# Shaping a minibinder against a SnoaL-like protein

A tryptophan, with its broad indole ring, is the most distinctive residue of the site considered here, on a SnoaL-like protein from Bacteroidota.

Target sequence: MKAILFVLLLAGSTAYAQKDTPLPPVKPIKTQYMNTDKLTHPIVKKAIDALQAADRNTWFAQFTEDAELYDDGNKMNLRSFFDKAMGHERFTSIDKVENKGLDVYGHFHSDQWGDFKTYFKFKVNGSGKVERLDIGQANY

Starting minibinder, 67 residues: SNPAFFFFGGKPPKNMDIKQLTQAIKNLKKLIAEATDPKELEDLQQSLKMTEAVLAEKRAEEAKQNQ

In silico complex, binder last:
Amino acid sequence: MKAILFVLLLAGSTAYAQKDTPLPPVKPIKTQYMNTDKLTHPIVKKAIDALQAADRNTWFAQFTEDAELYDDGNKMNLRSFFDKAMGHERFTSIDKVENKGLDVYGHFHSDQWGDFKTYFKFKVNGSGKVERLDIGQANY
Amino acid sequence: SNPAFFFFGGKPPKNMDIKQLTQAIKNLKKLIAEATDPKELEDLQQSLKMTEAVLAEKRAEEAKQNQ
């Protein structure tokens, strides 16, 4: 009935139109295809590539459910912060990485705050998930 | 408080100088003029108010240093 008929109806009408197409990213002020080849840690690269593409699902998939976010040392709610930031904030360059690729430095754009140098410092746990992210204005 | 959910939690980044804060206010006013969602508009207006307060504080500090 419902599950089988629903699948058949979707395959006949919506599946043809939805061939593995992700939701379109929110159009950023800067290009979504900014080069991230300086990123050397695979989890960090996957996370930042998702941020640049405004891919919420891939971004949040890199974090533990209880992952902590600190913004200039102030604790923030990770989900509510990045639900709003996606598509409106992004790196415009990746300038360097440190700490085995976990500490990322680059120029960063906010639709609201403008452009500034920024750090993203990831803490990855033994299971390969990010348990803490520290972000903020950088001076390098 | 949390009026804007962009980077830095709705308050301006901690170490922005007067030039950066002035530009952020221009950006906020543009976003306010373009906003169509009432909740987004409310958040932006609150962020503008907080940013203007920070700018006023920075200008007062600069005036004291120049005495």

That tryptophan is the target's Trp113, which sits on a strand. In the starting model, the binder meets it with Pro12 and Pro13 from a loop and Ala24 and Thr51 from two helices. All structures and changes in binding described here come from computation, not experiment.

Each design alters the reference, meaning the best binder so far, and its substitutions carry forward only if it becomes the new reference.

## Design 1

Should Phe7→Met/Gly9→Arg be avoided?

Prediction: Yes, binding drops.

In the reference, the binder's loop residue Phe7 nestles among target residues including Phe81, Phe108, Phe116 and Ile135. Met7 holds no lasting contact, and the binder moves, with its Arg9 against target Phe81. Losing the ring probably hurts, though the two substitutions are not separated here.

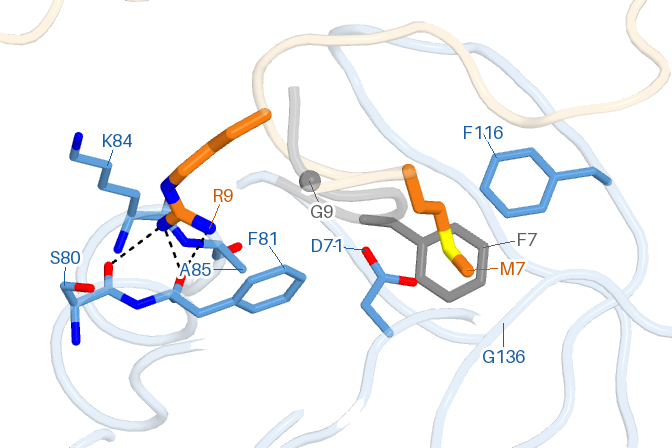
Phe7→Met/Gly9→Arg with the old binder overlaid on the new pose, old side chains in gray, new in orange, and target residues including Phe81 and Phe116 in blue. In every panel, a dashed line is a polar contact in that particular model; only those that persist from model to model count as bonds in the text.

## Design 2

What is the expected binding outcome of Phe6→Met/Gly9→Arg?

Prediction: Probably unchanged binding.

The binder's Phe6 rests on target Gln112, whereas Met6 only grazes target Met76. In a shifted pose, the new Arg9 forms a salt bridge with the target's Asp71 and lies against its Phe81 and Trp113. Gains and losses may cancel.

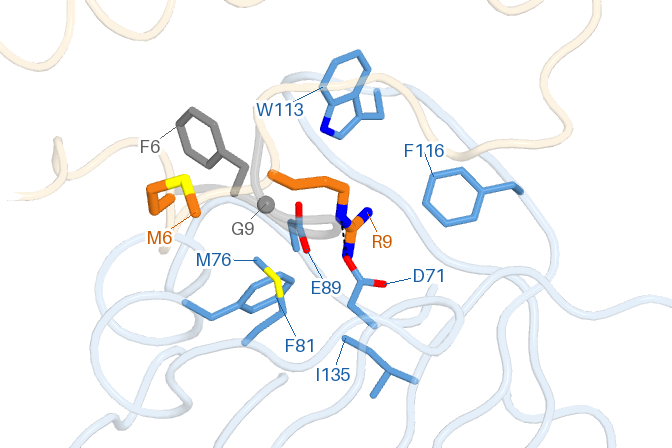
Phe6→Met/Gly9→Arg with target Asp71, Met76, Phe81 and Trp113.

## Design 3

Does Asn15→Phe cost us anything in binding to the target?

Prediction: Yes, some binding is lost.

This loop position keeps its backbone hydrogen bond to target Gln137, and the ring adds packing against target Gln137 and Asn139. The binder's Met16 also reaches target Trp113. These added contacts do not explain the decline.

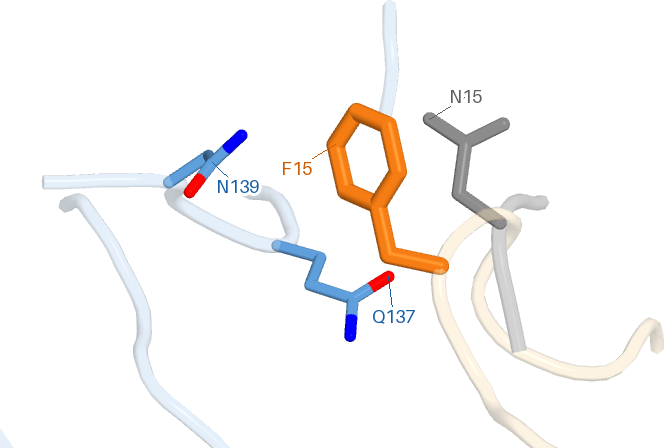
Asn15→Phe with target Gln137 and Asn139.

## Design 4

What's the binding verdict on Phe5→Trp?

Prediction: Unfavorable, with weaker binding.

The binder's Phe5 only brushes target Phe81, while Trp5 settles against target Asp71, as does the binder's Phe6. A carboxylate may be a poor partner for so much aromatic bulk, but the contacts offer no clear cause.

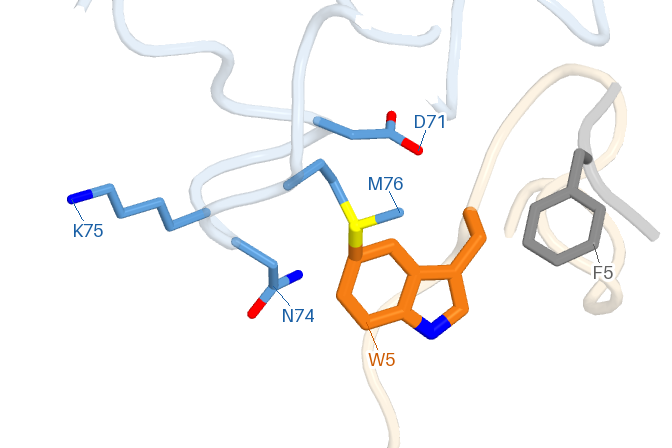
Phe5→Trp, the old binder overlaid on the new pose, with target Asp71, Asn74 and Met76.

## Design 5

Is Lys11→Pro/Asn15→Phe worth making in the binder?

Prediction: Probably, yes. A gain in binding is expected, and this becomes the reference.

Position 11 skims target Trp113 before and after. Position 15 trades its backbone hydrogen bond for packing on target Phe116 and Gln137. The pose changes, bringing the binder's Ala4 onto target Met76 and the binder's Phe6 onto target Phe108 and Thr118. Since Phe15 alone is unfavorable in design 3, Pro11 appears to make the difference, perhaps by stiffening the loop into a shape that suits the new ring.

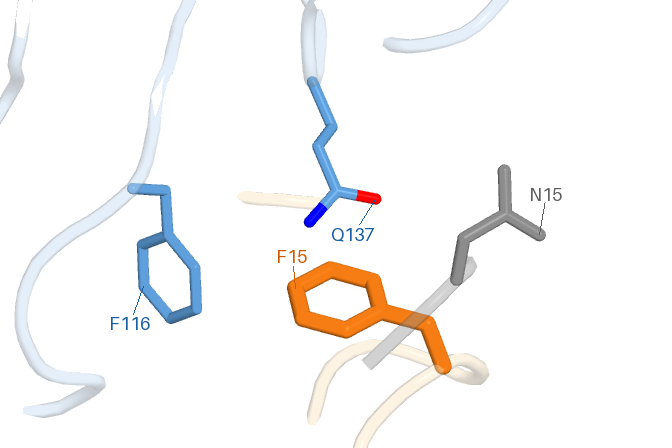
Asn15→Phe with target Phe116 and Gln137.

## Design 6

Should Leu28→Ile be avoided?

Prediction: No, it boosts binding, and Ile28 joins the reference.

On the binder's first helix, Leu28 lies against target Gln112. Ile28 keeps that contact and also reaches target Trp113. The two side chains are the same size, so branching closer to the backbone plausibly gives a better fit beside the indole.

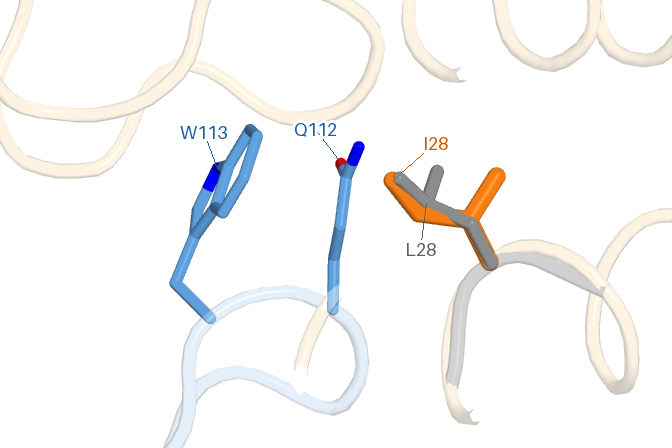
Leu28→Ile, the old binder overlaid on the new pose, with target Gln112 and Trp113.

## Design 7

What is the expected binding outcome of Pro3→Ser/Phe7→Ile/Phe8→Met?

Prediction: Probably diminished binding.

The reference's Phe7 now covers target Met76, Phe81 and Lys84. Ile7 retains only Phe81 of these, along with the backbone hydrogen bond to target Trp113. Met8 also lets go of target Lys84, and Ser3 loses a faint touch on target Asn74. The two rings probably cover the lysine's hydrocarbon stem better, although no single substitution can be blamed.

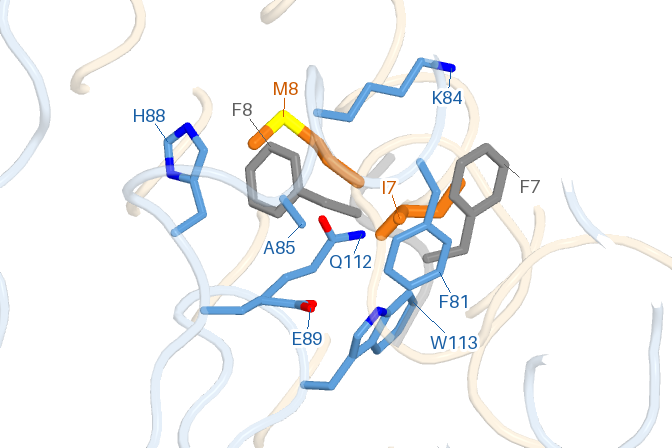
Phe7→Ile/Phe8→Met with target Phe81, Lys84, His88 and Gln112.

## Design 8

Does Pro12→Phe/Glu34→Leu cost us anything in binding?

Prediction: Yes, a great deal.

The binder's Pro12 sits on target Trp113, a favorable pairing of rings, while Phe12 merely grazes target Asn74. The binder shifts and loses backbone hydrogen bonds to target Asp71 and Gln112. Position 34, on the first helix, has no stable contact either way, so the proline's removal is the likelier cause.

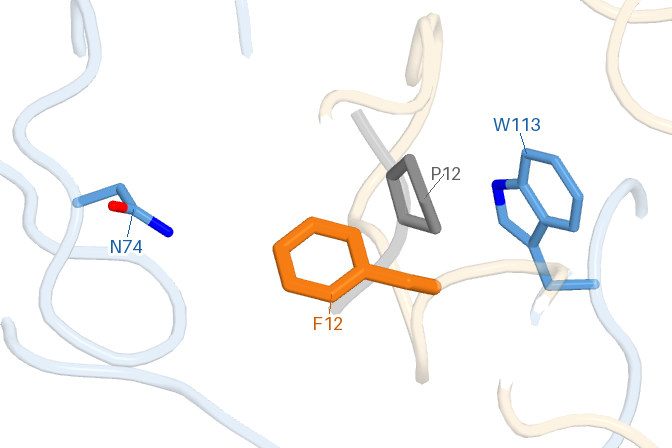
Pro12→Phe with target Asn74 and Trp113.

## Design 9

What's the binding verdict on Phe6→Met/Asn27→Lys?

Prediction: Very unfavorable, with much weaker binding.

The reference's Phe6 fills a hydrophobic patch that includes target Phe81, Phe108 and Phe116. Asn27, on the binder's first helix, hydrogen bonds to the backbone of target Gln112. The variant cannot be placed reliably on the target, so its contacts are unknown, and either substitution could be responsible.

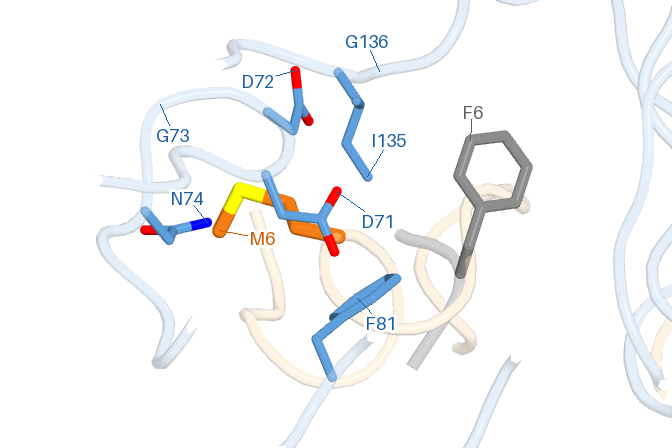
Phe6→Met, the variant overlaid on the earlier pose, with target Asp71, Phe81 and Ile135.

## Design 10

Is Phe8→Tyr/Leu31→Tyr worth making?

Prediction: Probably not; binding is expected to fall sharply.

In the binder's loop, Tyr8 keeps target Lys84 but loses His88 and Gln112. On the first helix, Tyr31 keeps target Asp111 but also loses Gln112. The pose moves, and the hydrogen bond from binder Glu40 to target His88 breaks. One or both larger, more polar side chains may fit poorly here.

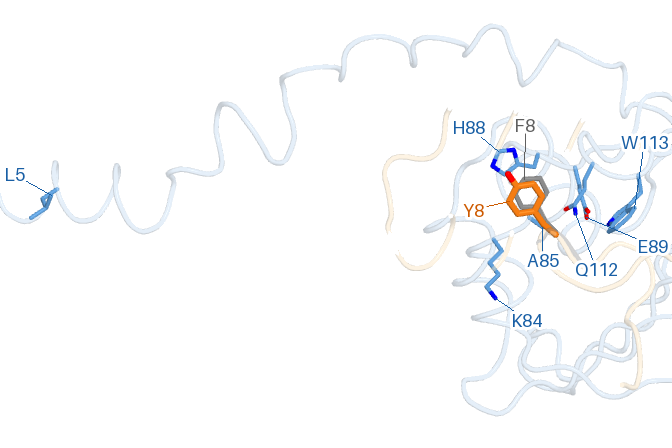
Phe8→Tyr with target Lys84, His88 and Gln112.

## Design 11

Should Asn2→Leu/Ala4→Gly/Phe5→Leu be avoided?

Prediction: Not necessarily; the combination is about neutral, and the reference stays.

The binder's Leu5 reproduces Phe5's backbone hydrogen bond to target Asp71 and its packing on target Phe116, Gly136 and Gln137, suggesting that a ring is optional here. Leu2 gives up a backbone hydrogen bond to target Asn74, while Gly4 exchanges packing on target Met76 for a backbone hydrogen bond to Asp71.

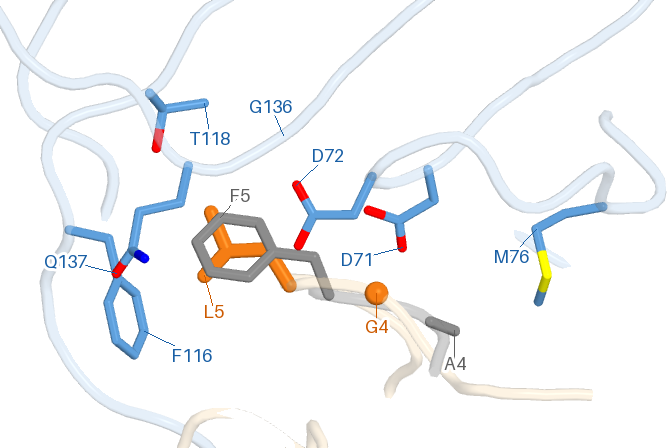
Ala4→Gly/Phe5→Leu with target Asp71, Met76, Phe116 and Gln137.

## Design 12

What is the expected binding outcome of Phe8→Met?

Prediction: Probably reduced binding.

The binder's Phe8 presses against target Lys84, His88 and Gln112, whereas Met8 leaves the histidine and hardly reaches the other two. The pose shifts, and despite some new packing elsewhere, backbone hydrogen bonds to target Trp113 and Gln112 disappear. This lone substitution suggests that the rigid ring braces the surrounding loop.

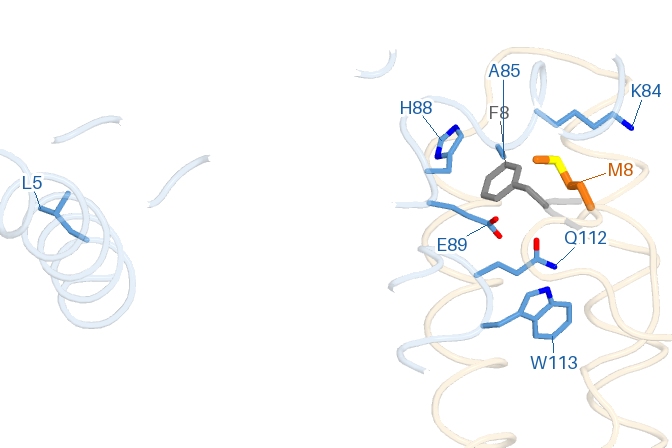
Phe8→Met with target Lys84, His88, Gln112 and Trp113.

## Design 13

Does Phe7→Leu cost us anything in binding?

Prediction: Yes, binding weakens.

The binder's Leu7 still touches target Lys84 but gives up Met76, Phe81 and the backbone hydrogen bond to Trp113. Hydrogen bonds to target Gln112 and His88 are lost elsewhere. Hydrophobicity alone seems insufficient, and spanning this surface probably takes the breadth of a ring.

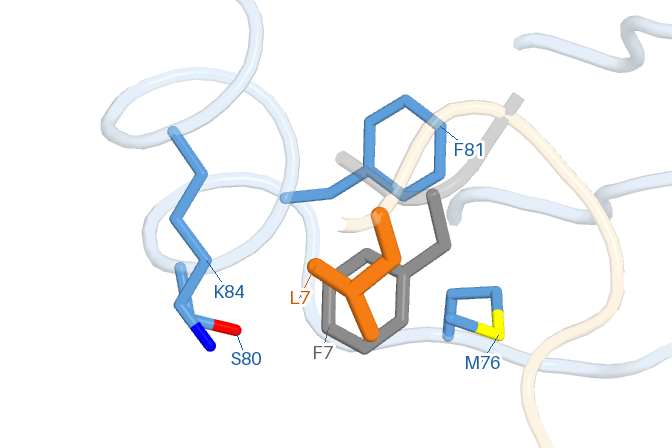
Phe7→Leu with target Met76, Phe81 and Lys84.

## Design 14

What's the binding verdict on Phe6→Leu/Thr36→Lys/Glu40→Lys?

Prediction: Favorable, with stronger binding. All three enter the reference.

The binder's Leu6 keeps target Phe108 and Phe116, exchanging Phe6's other partners for target Ser110 and Trp113. Lys40, on the second helix, hydrogen bonds to target His88 as Glu40 does, and loop position 36 still makes no lasting contact. A better fit beside the tryptophan or the added positive charge could help, but their effects cannot be separated.

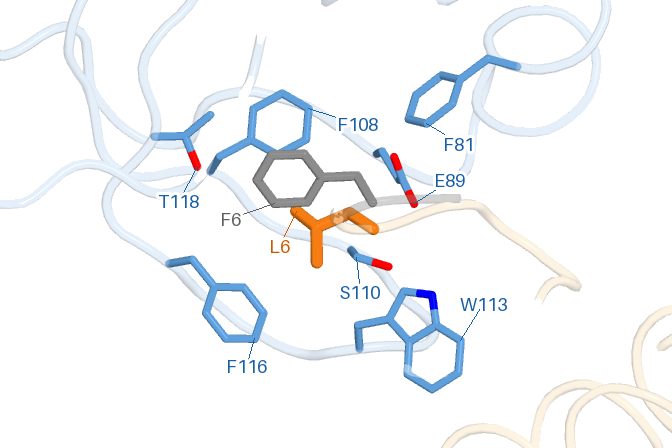
Phe6→Leu with target Phe108, Ser110, Trp113 and Phe116.

## Design 15

Is Pro11→Ile worth making?

Prediction: Probably not; a large fall in binding is expected.

Both side chains only skim target Trp113, so direct contact explains little. Farther along the loop, binder Leu6 loses Trp113, and binder Phe5 loses target Thr118 while gaining Asp72. As in design 5, proline appears to act through the shape of the backbone.

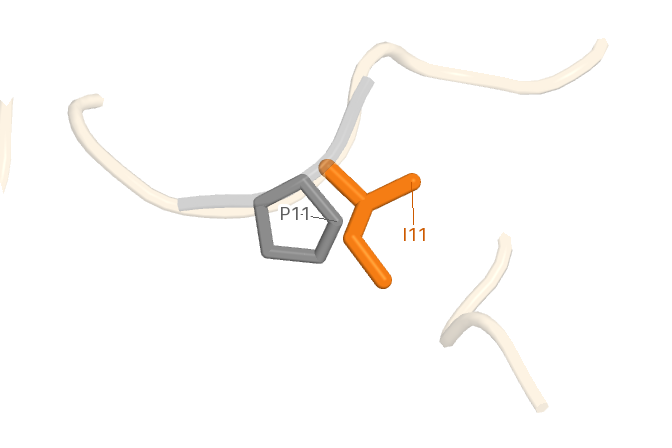
Pro11→Ile, with no target residue near enough to draw.

## Design 16

Should Phe5→Trp/Leu6→Glu be avoided?

Prediction: Yes, binding drops steeply.

The binder's Trp5 ends up on target Ser80, abandoning the Phe116 patch and the backbone hydrogen bond to Asp71. Glu6 loses all of leucine's packing and just brushes target Lys84. Burying a charge among aromatic rings is costly, which may drive the accompanying change of pose, though Trp5 is also unfavorable alone in design 4.

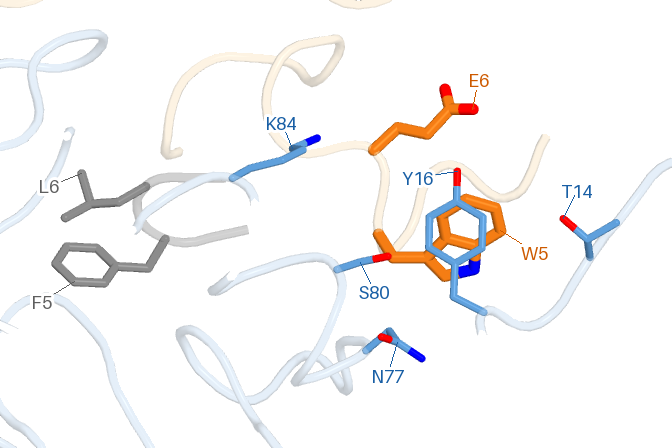
Phe5→Trp/Leu6→Glu, the old binder overlaid on the new pose, with target Ser80 and Lys84.

## Design 17

What is the expected binding outcome of Pro12→Ile/Pro13→Leu?

Prediction: Probably greatly diminished binding.

Both binder prolines lie against target Trp113. Leu13 keeps that contact, but Ile12 only grazes target Asp71. The binder moves, and its Phe5 loses its hold on target Asp71, Phe116 and Thr118. The proline pair likely provides loop rigidity as well as packing.

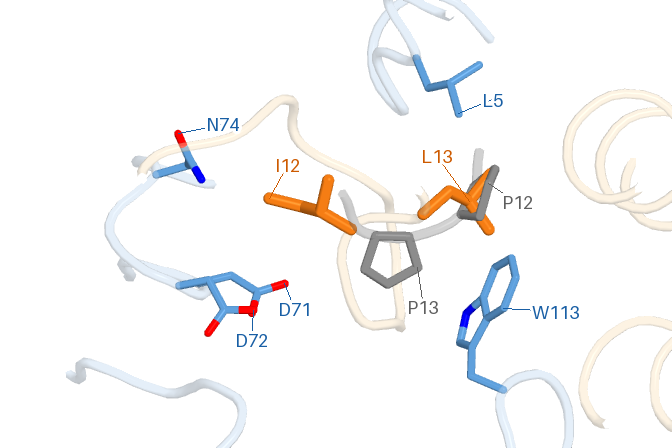
Pro12→Ile/Pro13→Leu, the old binder overlaid on the new pose, with target Asp71 and Trp113.

## Design 18

Does Ala4→Gln/Phe7→Met/Asp43→Asn cost us anything in binding?

Prediction: Yes, the loss is large.

The pose changes, and none of the new residues holds a stable contact. Gone are Ala4's packing on target Met76, all of Phe7's contacts, and the salt bridge from binder Asp43 to target Lys84, which neutral asparagine cannot form. Each loss may contribute.

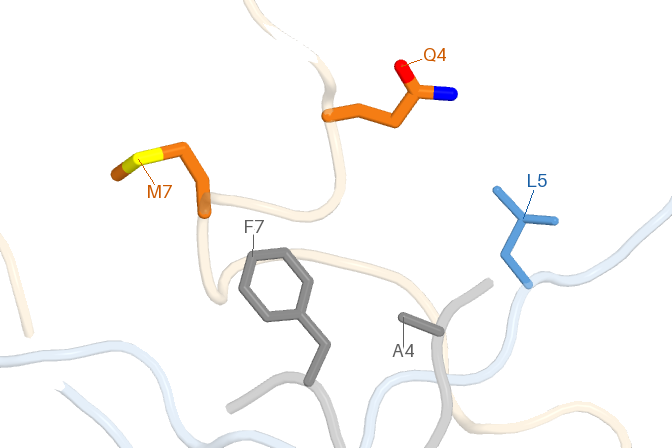
Ala4→Gln/Phe7→Met, the old binder overlaid on the new pose, with the target's Leu5.

## What this target wants from a binder

Design 14 is the best overall and is predicted to bind far better than the start. It carries Phe6→Leu/Lys11→Pro/Asn15→Phe/Leu28→Ile/Thr36→Lys/Glu40→Lys, and its interface is modelled with confidence.

Final sequence: SNPAFLFFGGPPPKFMDIKQLTQAIKNIKKLIAEAKDPKKLEDLQQSLKMTEAVLAEKRAEEAKQNQ

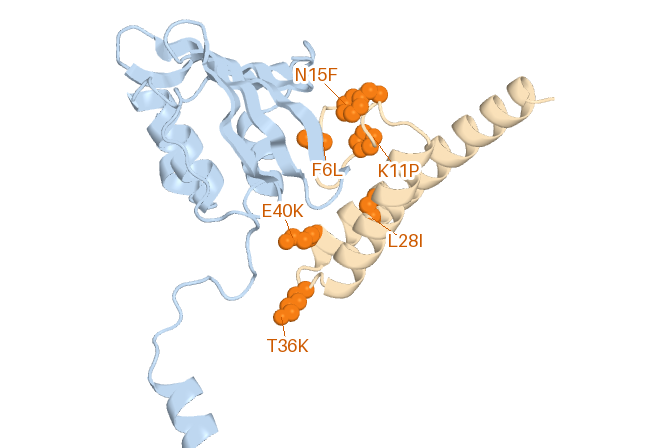
The final complex, with the target in pale blue, the binder in pale orange and side chains that differ from the start as orange spheres.

The predictions favor surrounding target Trp113 with nonpolar side chains: the binder's Leu6, Pro12, Pro13, Met16, Ala24 and Ile28. Binder positions 5 to 8 carry much of the remaining interface, with phenylalanine or leucine at 5 and 6, and phenylalanine at 7 and 8 against target Lys84. Prolines at 11 to 13 seem to hold this loop in shape, and Phe15 is favored only alongside Pro11.

Polar contacts complete the modelled interface. The binder's loop backbone hydrogen bonds to target Asp71, Gln112 and Trp113. Binder Asn27 and Ser47 engage target Gln112, while binder Lys40 and Asp43 pair with target His88 and Lys84, respectively.

The predictions argue against replacing the binder's Phe7, Phe8 or Pro11, and against tryptophan at 5. With less certainty, because the substitutions come in groups, they also disfavor glutamate at 6, tyrosine at 8 and 31, and giving up Pro12, Pro13, Asn27 or Asp43.